# Tuning a minibinder against a PorT family protein

The starting design was a 64-residue minibinder aimed at a PorT family protein from Chitinophagaceae. Every structure and binding effect described here is a model prediction, not an experimental finding.

Target sequence: MKGGINIASYAWKSDYKRHQKETYNSKFKPNVLFHVGAVANYALTEEFSLQGGLAISGKGYKETWIDDDDDGGSSSGEKNKTSHSMFYLEIPINAVYHYKNFYVGAGPYFGYGLMGTWKWSAPGDSDSGNLFEKDDYGYSRADFGAKIQAGYRLNEKISLGLDYGIGLTKLERDWDNSPKNSVLSLSVSYWF

Starting design: MSKEYERLYRLLKRRLKKLGEDYEDLVEEVVEENAKQPYALEPSNFSKIYGKVRRRYRKLVAQQ

The binder's first helix lay against target W118, D136 and W175, while its loop around Y39 met target Y16 and H19. Its third helix crossed target W65 and W120, pointing lysines and arginines at the surrounding acidic residues. Each candidate was made from the current lead, the best design up to that point, and substitutions always refer to the binder.

## 1. E42→A

Loop residue E42 packed against target W175 and N177 and hydrogen-bonded to the latter. In the E42→A variant, the binder's predicted hold on the target was stronger, and this became the current lead. Alanine kept only the W175 contact, so the contacts do not explain the gain.

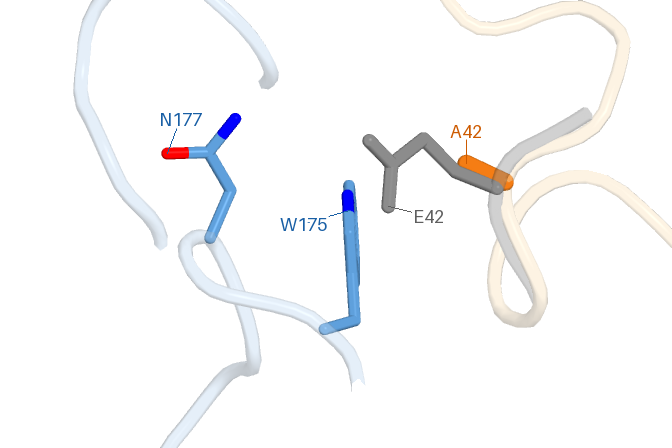
E42→A beside target W175 and N177, with the old side chain gray, the new one orange and target residues blue. These views use one predicted model apiece and draw its polar contacts as dashes; the text goes by what most predictions agree on, which may be fewer bonds.

## 2. F46→Y + K48→R

In the third helix, F46 rested on target W118 and Y137, while K48 lay against target Y24 and W65 and paired with E63. With F46→Y + K48→R, predicted binding came out weaker than for the current lead, which stayed. Arginine preserved the lysine's contacts, but tyrosine left target W118 and only grazed Y137. Lost aromatic packing is a plausible cause, though neither substitution was tested alone.

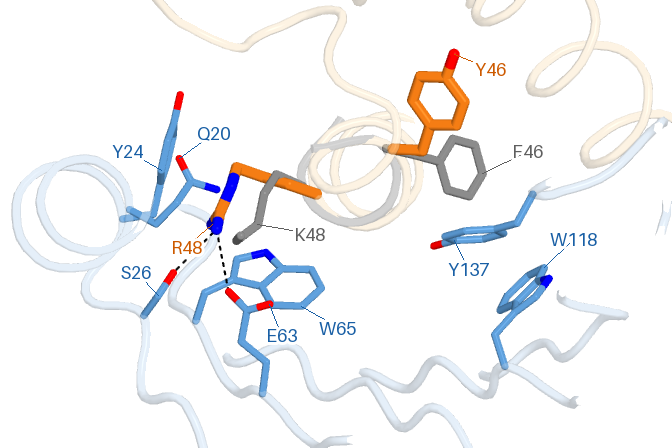
F46→Y + K48→R with target Y24, E63, W65, W118 and Y137.

## 3. L11→M + R15→H

In the first helix, L11 touched target D136. R15 packed against target W118, formed a salt bridge with D136 and hydrogen-bonded to the S128 backbone. Against the current lead, L11→M + R15→H was predicted to give a better binder, and both were carried forward. Methionine additionally reached target Y137, while histidine fitted against W118 and D136, hydrogen-bonding to the latter. Closer packing may have helped, but the credit cannot be divided.

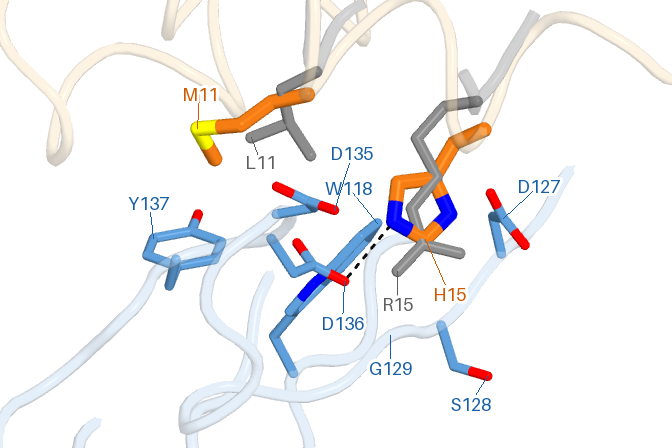
L11→M + R15→H with target W118, S128, D136 and Y137.

## 4. S47→E + K52→R

S47 touched target W65, and K52 formed a salt bridge with target D67. In the S47→E + K52→R variant, the modelled hold was essentially unchanged, so the current lead remained. Glutamate hydrogen-bonded to target T82, H84 and Y137, and arginine paired with D67, D68 and D69. The cost of stripping water from these charged groups may have offset the extra bonds.

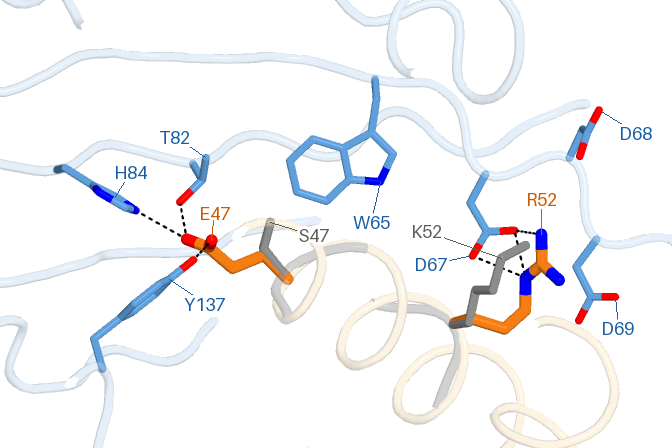
S47→E + K52→R with target W65, D67, D68, D69, T82, H84 and Y137.

## 5. Y39→L

Loop residue Y39 lay against target D15, Y16, H19 and W175. With Y39→L, computed binding was weaker than for the current lead, and the substitution was dropped. Leucine reached only target Y16 and H19, suggesting that this patch needed the breadth of an aromatic ring.

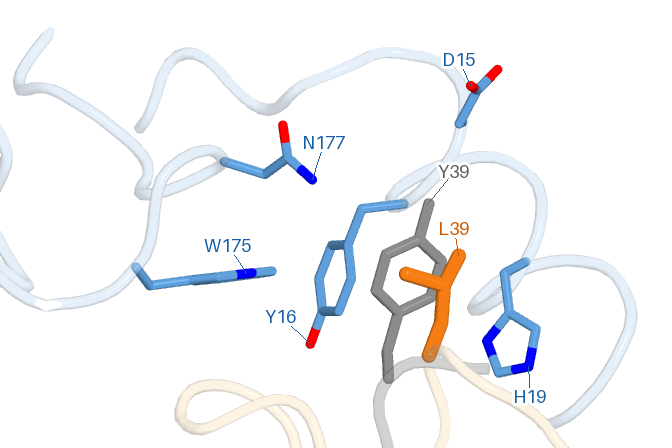
Y39→L with target D15, Y16, H19 and W175.

## 6. R54→V

R54, in the third helix, lay on target W120 and formed salt bridges with D125 and D127. R54→V was predicted to leave a poorer binder than the current lead and was discarded. Valine touched target W120 and D125 but had no charge to offer the aspartates, which probably explains the loss.

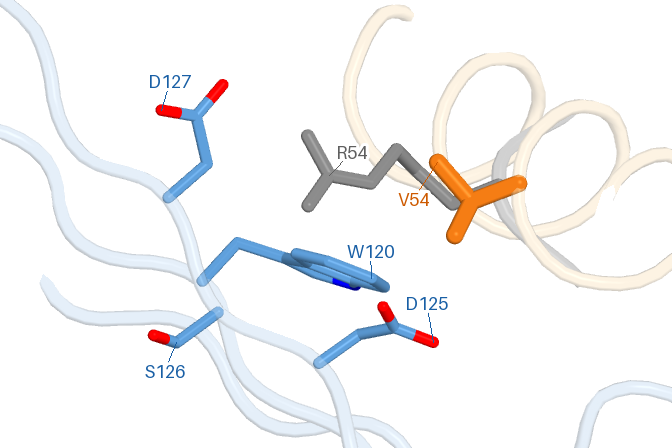
R54→V with target W120, D125 and D127.

## 7. N45→L + K52→L

Loop residue N45 hydrogen-bonded to target Q20, and K52 paired with target D67. In the N45→L + K52→L variant, the predicted hold was weaker, and neither was kept. The leucines settled against target Y24 and D69, respectively. Both traded a polar interaction for simple packing, and either could have been responsible.

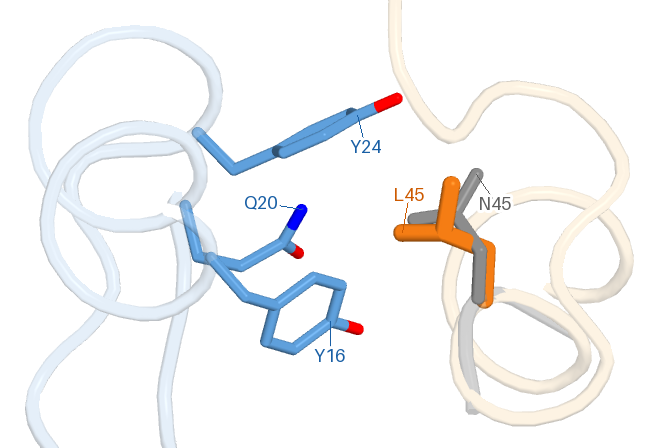
N45→L with target Y16, Q20 and Y24.

## 8. Y39→L + S44→G

Y39 covered target D15, Y16, H19 and W175. Nearby, S44 touched target W12, Y16 and W175 and hydrogen-bonded to E172 and, through its backbone, to Y16. With Y39→L + S44→G, modelled binding fell below that of the current lead, which stood. Leucine again reached only target Y16 and H19, and glycine kept just the backbone bond. Because Y39→L had been unfavorable alone, the glycine's share is uncertain.

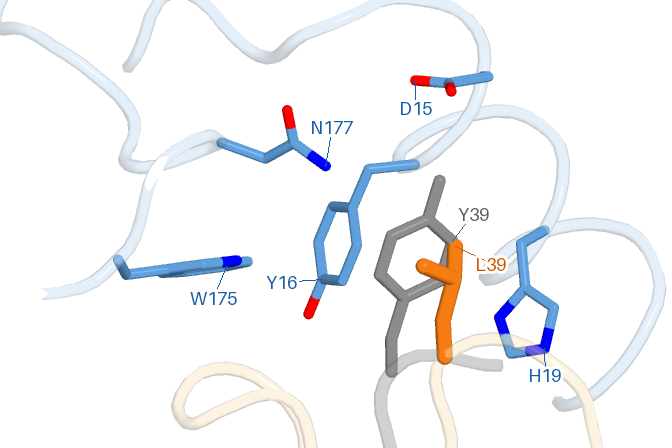
Y39→L with target D15, Y16, H19 and W175.

## 9. Q37→N + K52→R

Loop residue Q37 only brushed target H19 and T23, while K52 paired with target D67. Against the current lead, Q37→N + K52→R was predicted to leave binding about the same and was not adopted. Asparagine hydrogen-bonded to target H19 and Y24, and arginine bridged D67 and D69. As in candidate 4, extra polar contacts brought no clear benefit, perhaps because water competed for them.

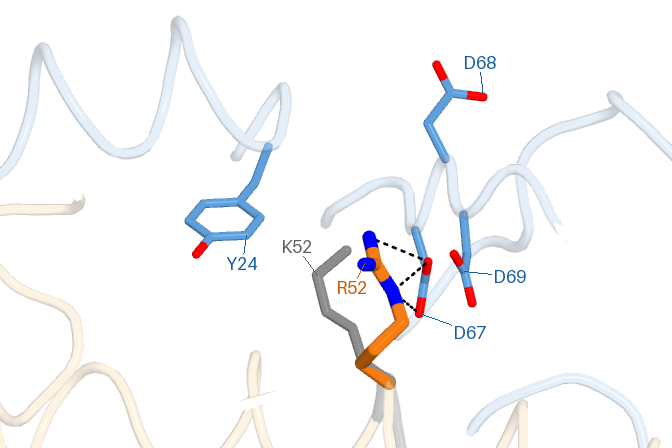
K52→R with target D67, D68 and D69.

## 10. Y50→K

Y50, in the third helix, packed against target W118, W120 and D127 and hydrogen-bonded to that aspartate. In the Y50→K variant, the computed hold was much weaker, and the tyrosine stayed. Lysine formed a salt bridge with target D127 and still touched W120, but lost W118. Even on this acidic surface, a charge apparently could not replace a ring spanning both tryptophans.

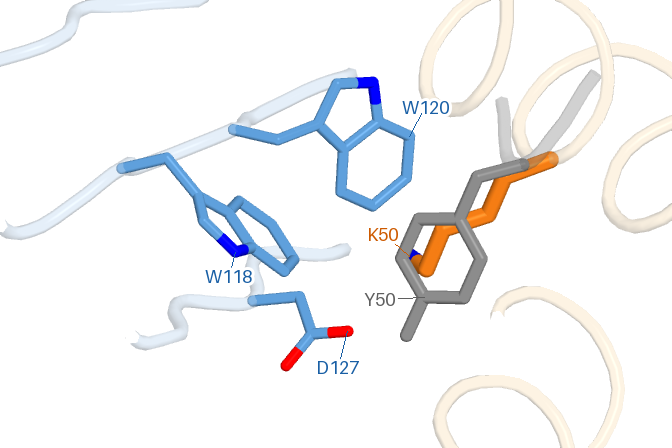
Y50→K with target W118, W120 and D127.

## 11. H15→N + A42→E

H15 sat against target W118 and D136, hydrogen-bonding to the latter, and A42 touched target W175. With H15→N + A42→E, predicted binding came out stronger, making this the current lead. Asparagine kept the W118 contact and the D136 bond. The restored glutamate hydrogen-bonded to target N177 but lay near the like-charged D176, and binder M11 now reached target W175. Since removing this glutamate had helped earlier, asparagine may have driven the gain, but it was never tested alone.

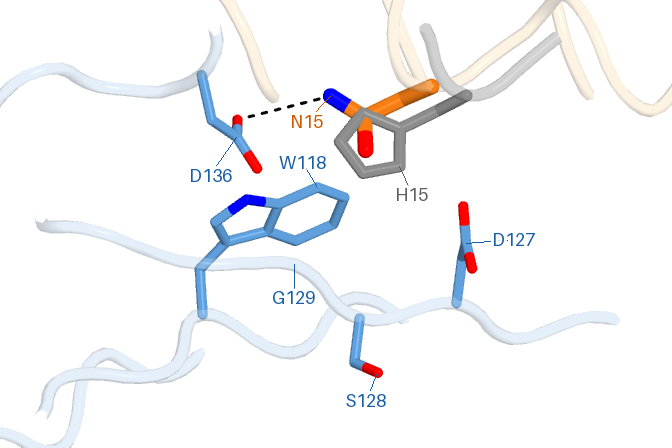
H15→N with target W118 and D136.

## 12. S47→E

S47 made its small contact with target W65. Against the current lead, S47→E alone was predicted to give a poorer binder and was set aside. Glutamate again hydrogen-bonded to target T82, H84 and Y137, and it packed against W65 and W120. Burying a charge among aromatic rings may have cost more than those bonds repaid. In candidate 4, K52→R or the different background could have masked that cost.

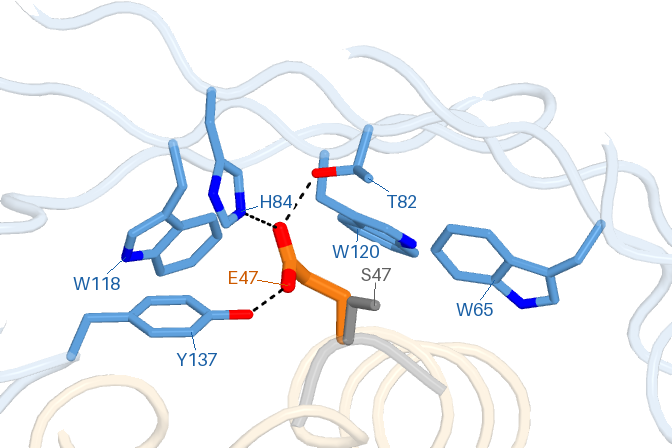
S47→E with target W65, T82, H84, W120 and Y137.

## 13. K48→L

K48 hydrogen-bonded to target Q20 and S26, lay along Y24 and W65, and paired with E63. In the K48→L variant, the modelled hold was weaker, so lysine was retained. Leucine kept only target Y24. The site seemed to need both a long chain for the rings and a charged tip for the polar groups.

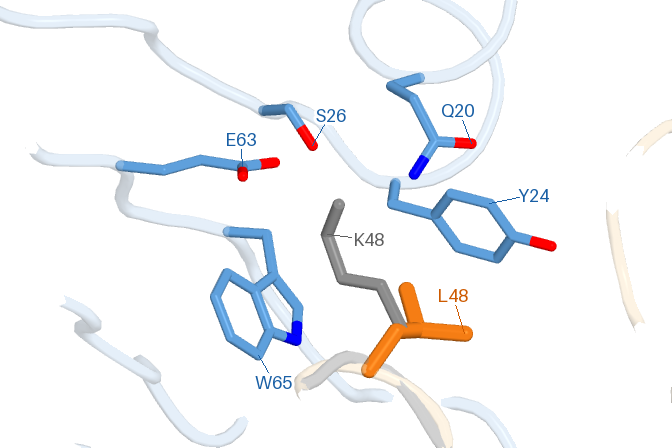
K48→L with target Q20, Y24, S26, E63 and W65.

## 14. F46→K + G51→L

F46 rested on target W118 and Y137, while G51, also in the third helix, made only glancing contact with target D67, N80 and W120. With F46→K + G51→L, predicted binding came out far weaker than for the current lead, and both were rejected. Lysine kept target Y137 and paired with E172 but lost W118, as tyrosine had. Leucine pressed against target W65, D67 and W120. Lost ring packing, crowding at position 51, or both could have been the cause.

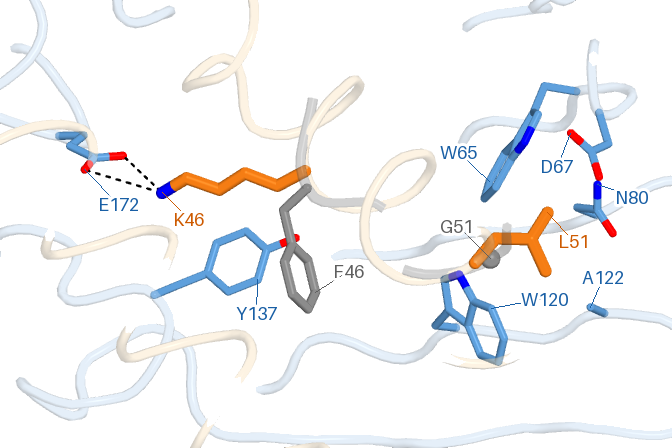
F46→K + G51→L with target W65, D67, W120, Y137 and E172.

## 15. R58→Q

R58, late in the third helix, formed salt bridges with target E78 and D125. R58→Q was predicted to leave a much poorer binder than the current lead, and arginine stayed. Glutamine scarcely reached target D125. Being shorter and neutral, it presumably could not link the two acids.

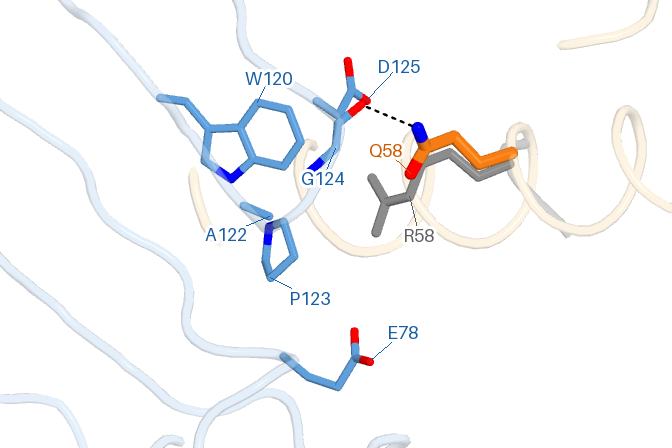
R58→Q with target E78 and D125.

## 16. M11→F

M11 touched target D136, Y137 and W175. In the M11→F variant, the computed hold was weaker, and the current lead stood. Phenylalanine kept target D136 and Y137 but exchanged W175 for W118. The flexible methionine may have fitted this space better than a rigid ring.

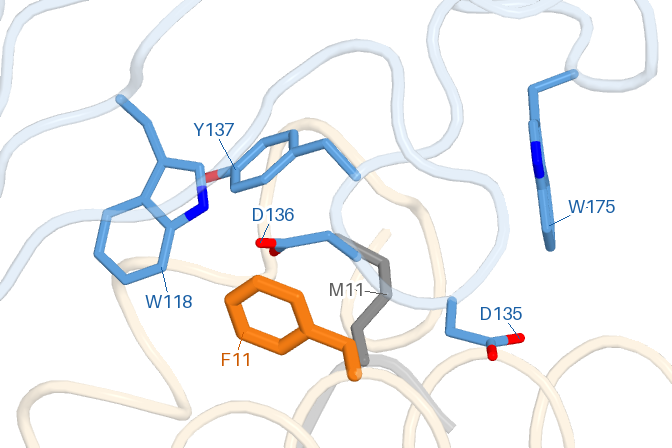
M11→F with target W118, D136, Y137 and W175.

## The resulting design

Candidate 11 was the best overall, with a confidently modelled interface and far stronger predicted binding than the start. Because position 42 had returned to glutamate, it differed only by L11→M + R15→N.

Final design: MSKEYERLYRMLKRNLKKLGEDYEDLVEEVVEENAKQPYALEPSNFSKIYGKVRRRYRKLVAQQ

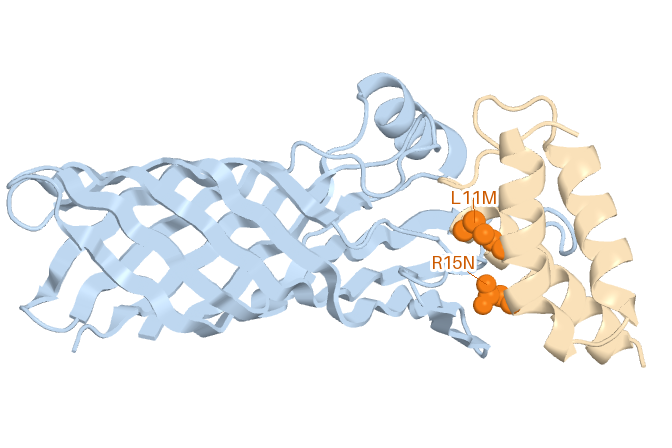
The final complex, with the target pale blue, the binder pale orange and the side chains that differ from the start as orange spheres.

## What this target wants

The predictions favor aromatic rings against the target's own rings: binder Y50 across target W118 and W120, binder Y39 against target Y16 and H19, and probably binder F46 on target W118 and Y137. They also favor long, positive side chains at its acids, with binder K48 meeting target E63, R54 meeting D125 and D127, and R58 meeting E78 and D125. Replacing Y50 or R58 was the most costly of the single substitutions.

In the first helix, the models preferred methionine at 11 together with a compact hydrogen-bonding residue at 15, facing target D136. The evidence at position 42 was mixed.

The predictions argue against trading these rings or charges for aliphatic or shorter side chains, against lysine at 50, glutamate at 47 and phenylalanine at 11, and, less certainly, against bulk at 51. Additional hydrogen bonds and salt bridges did not by themselves improve predicted binding.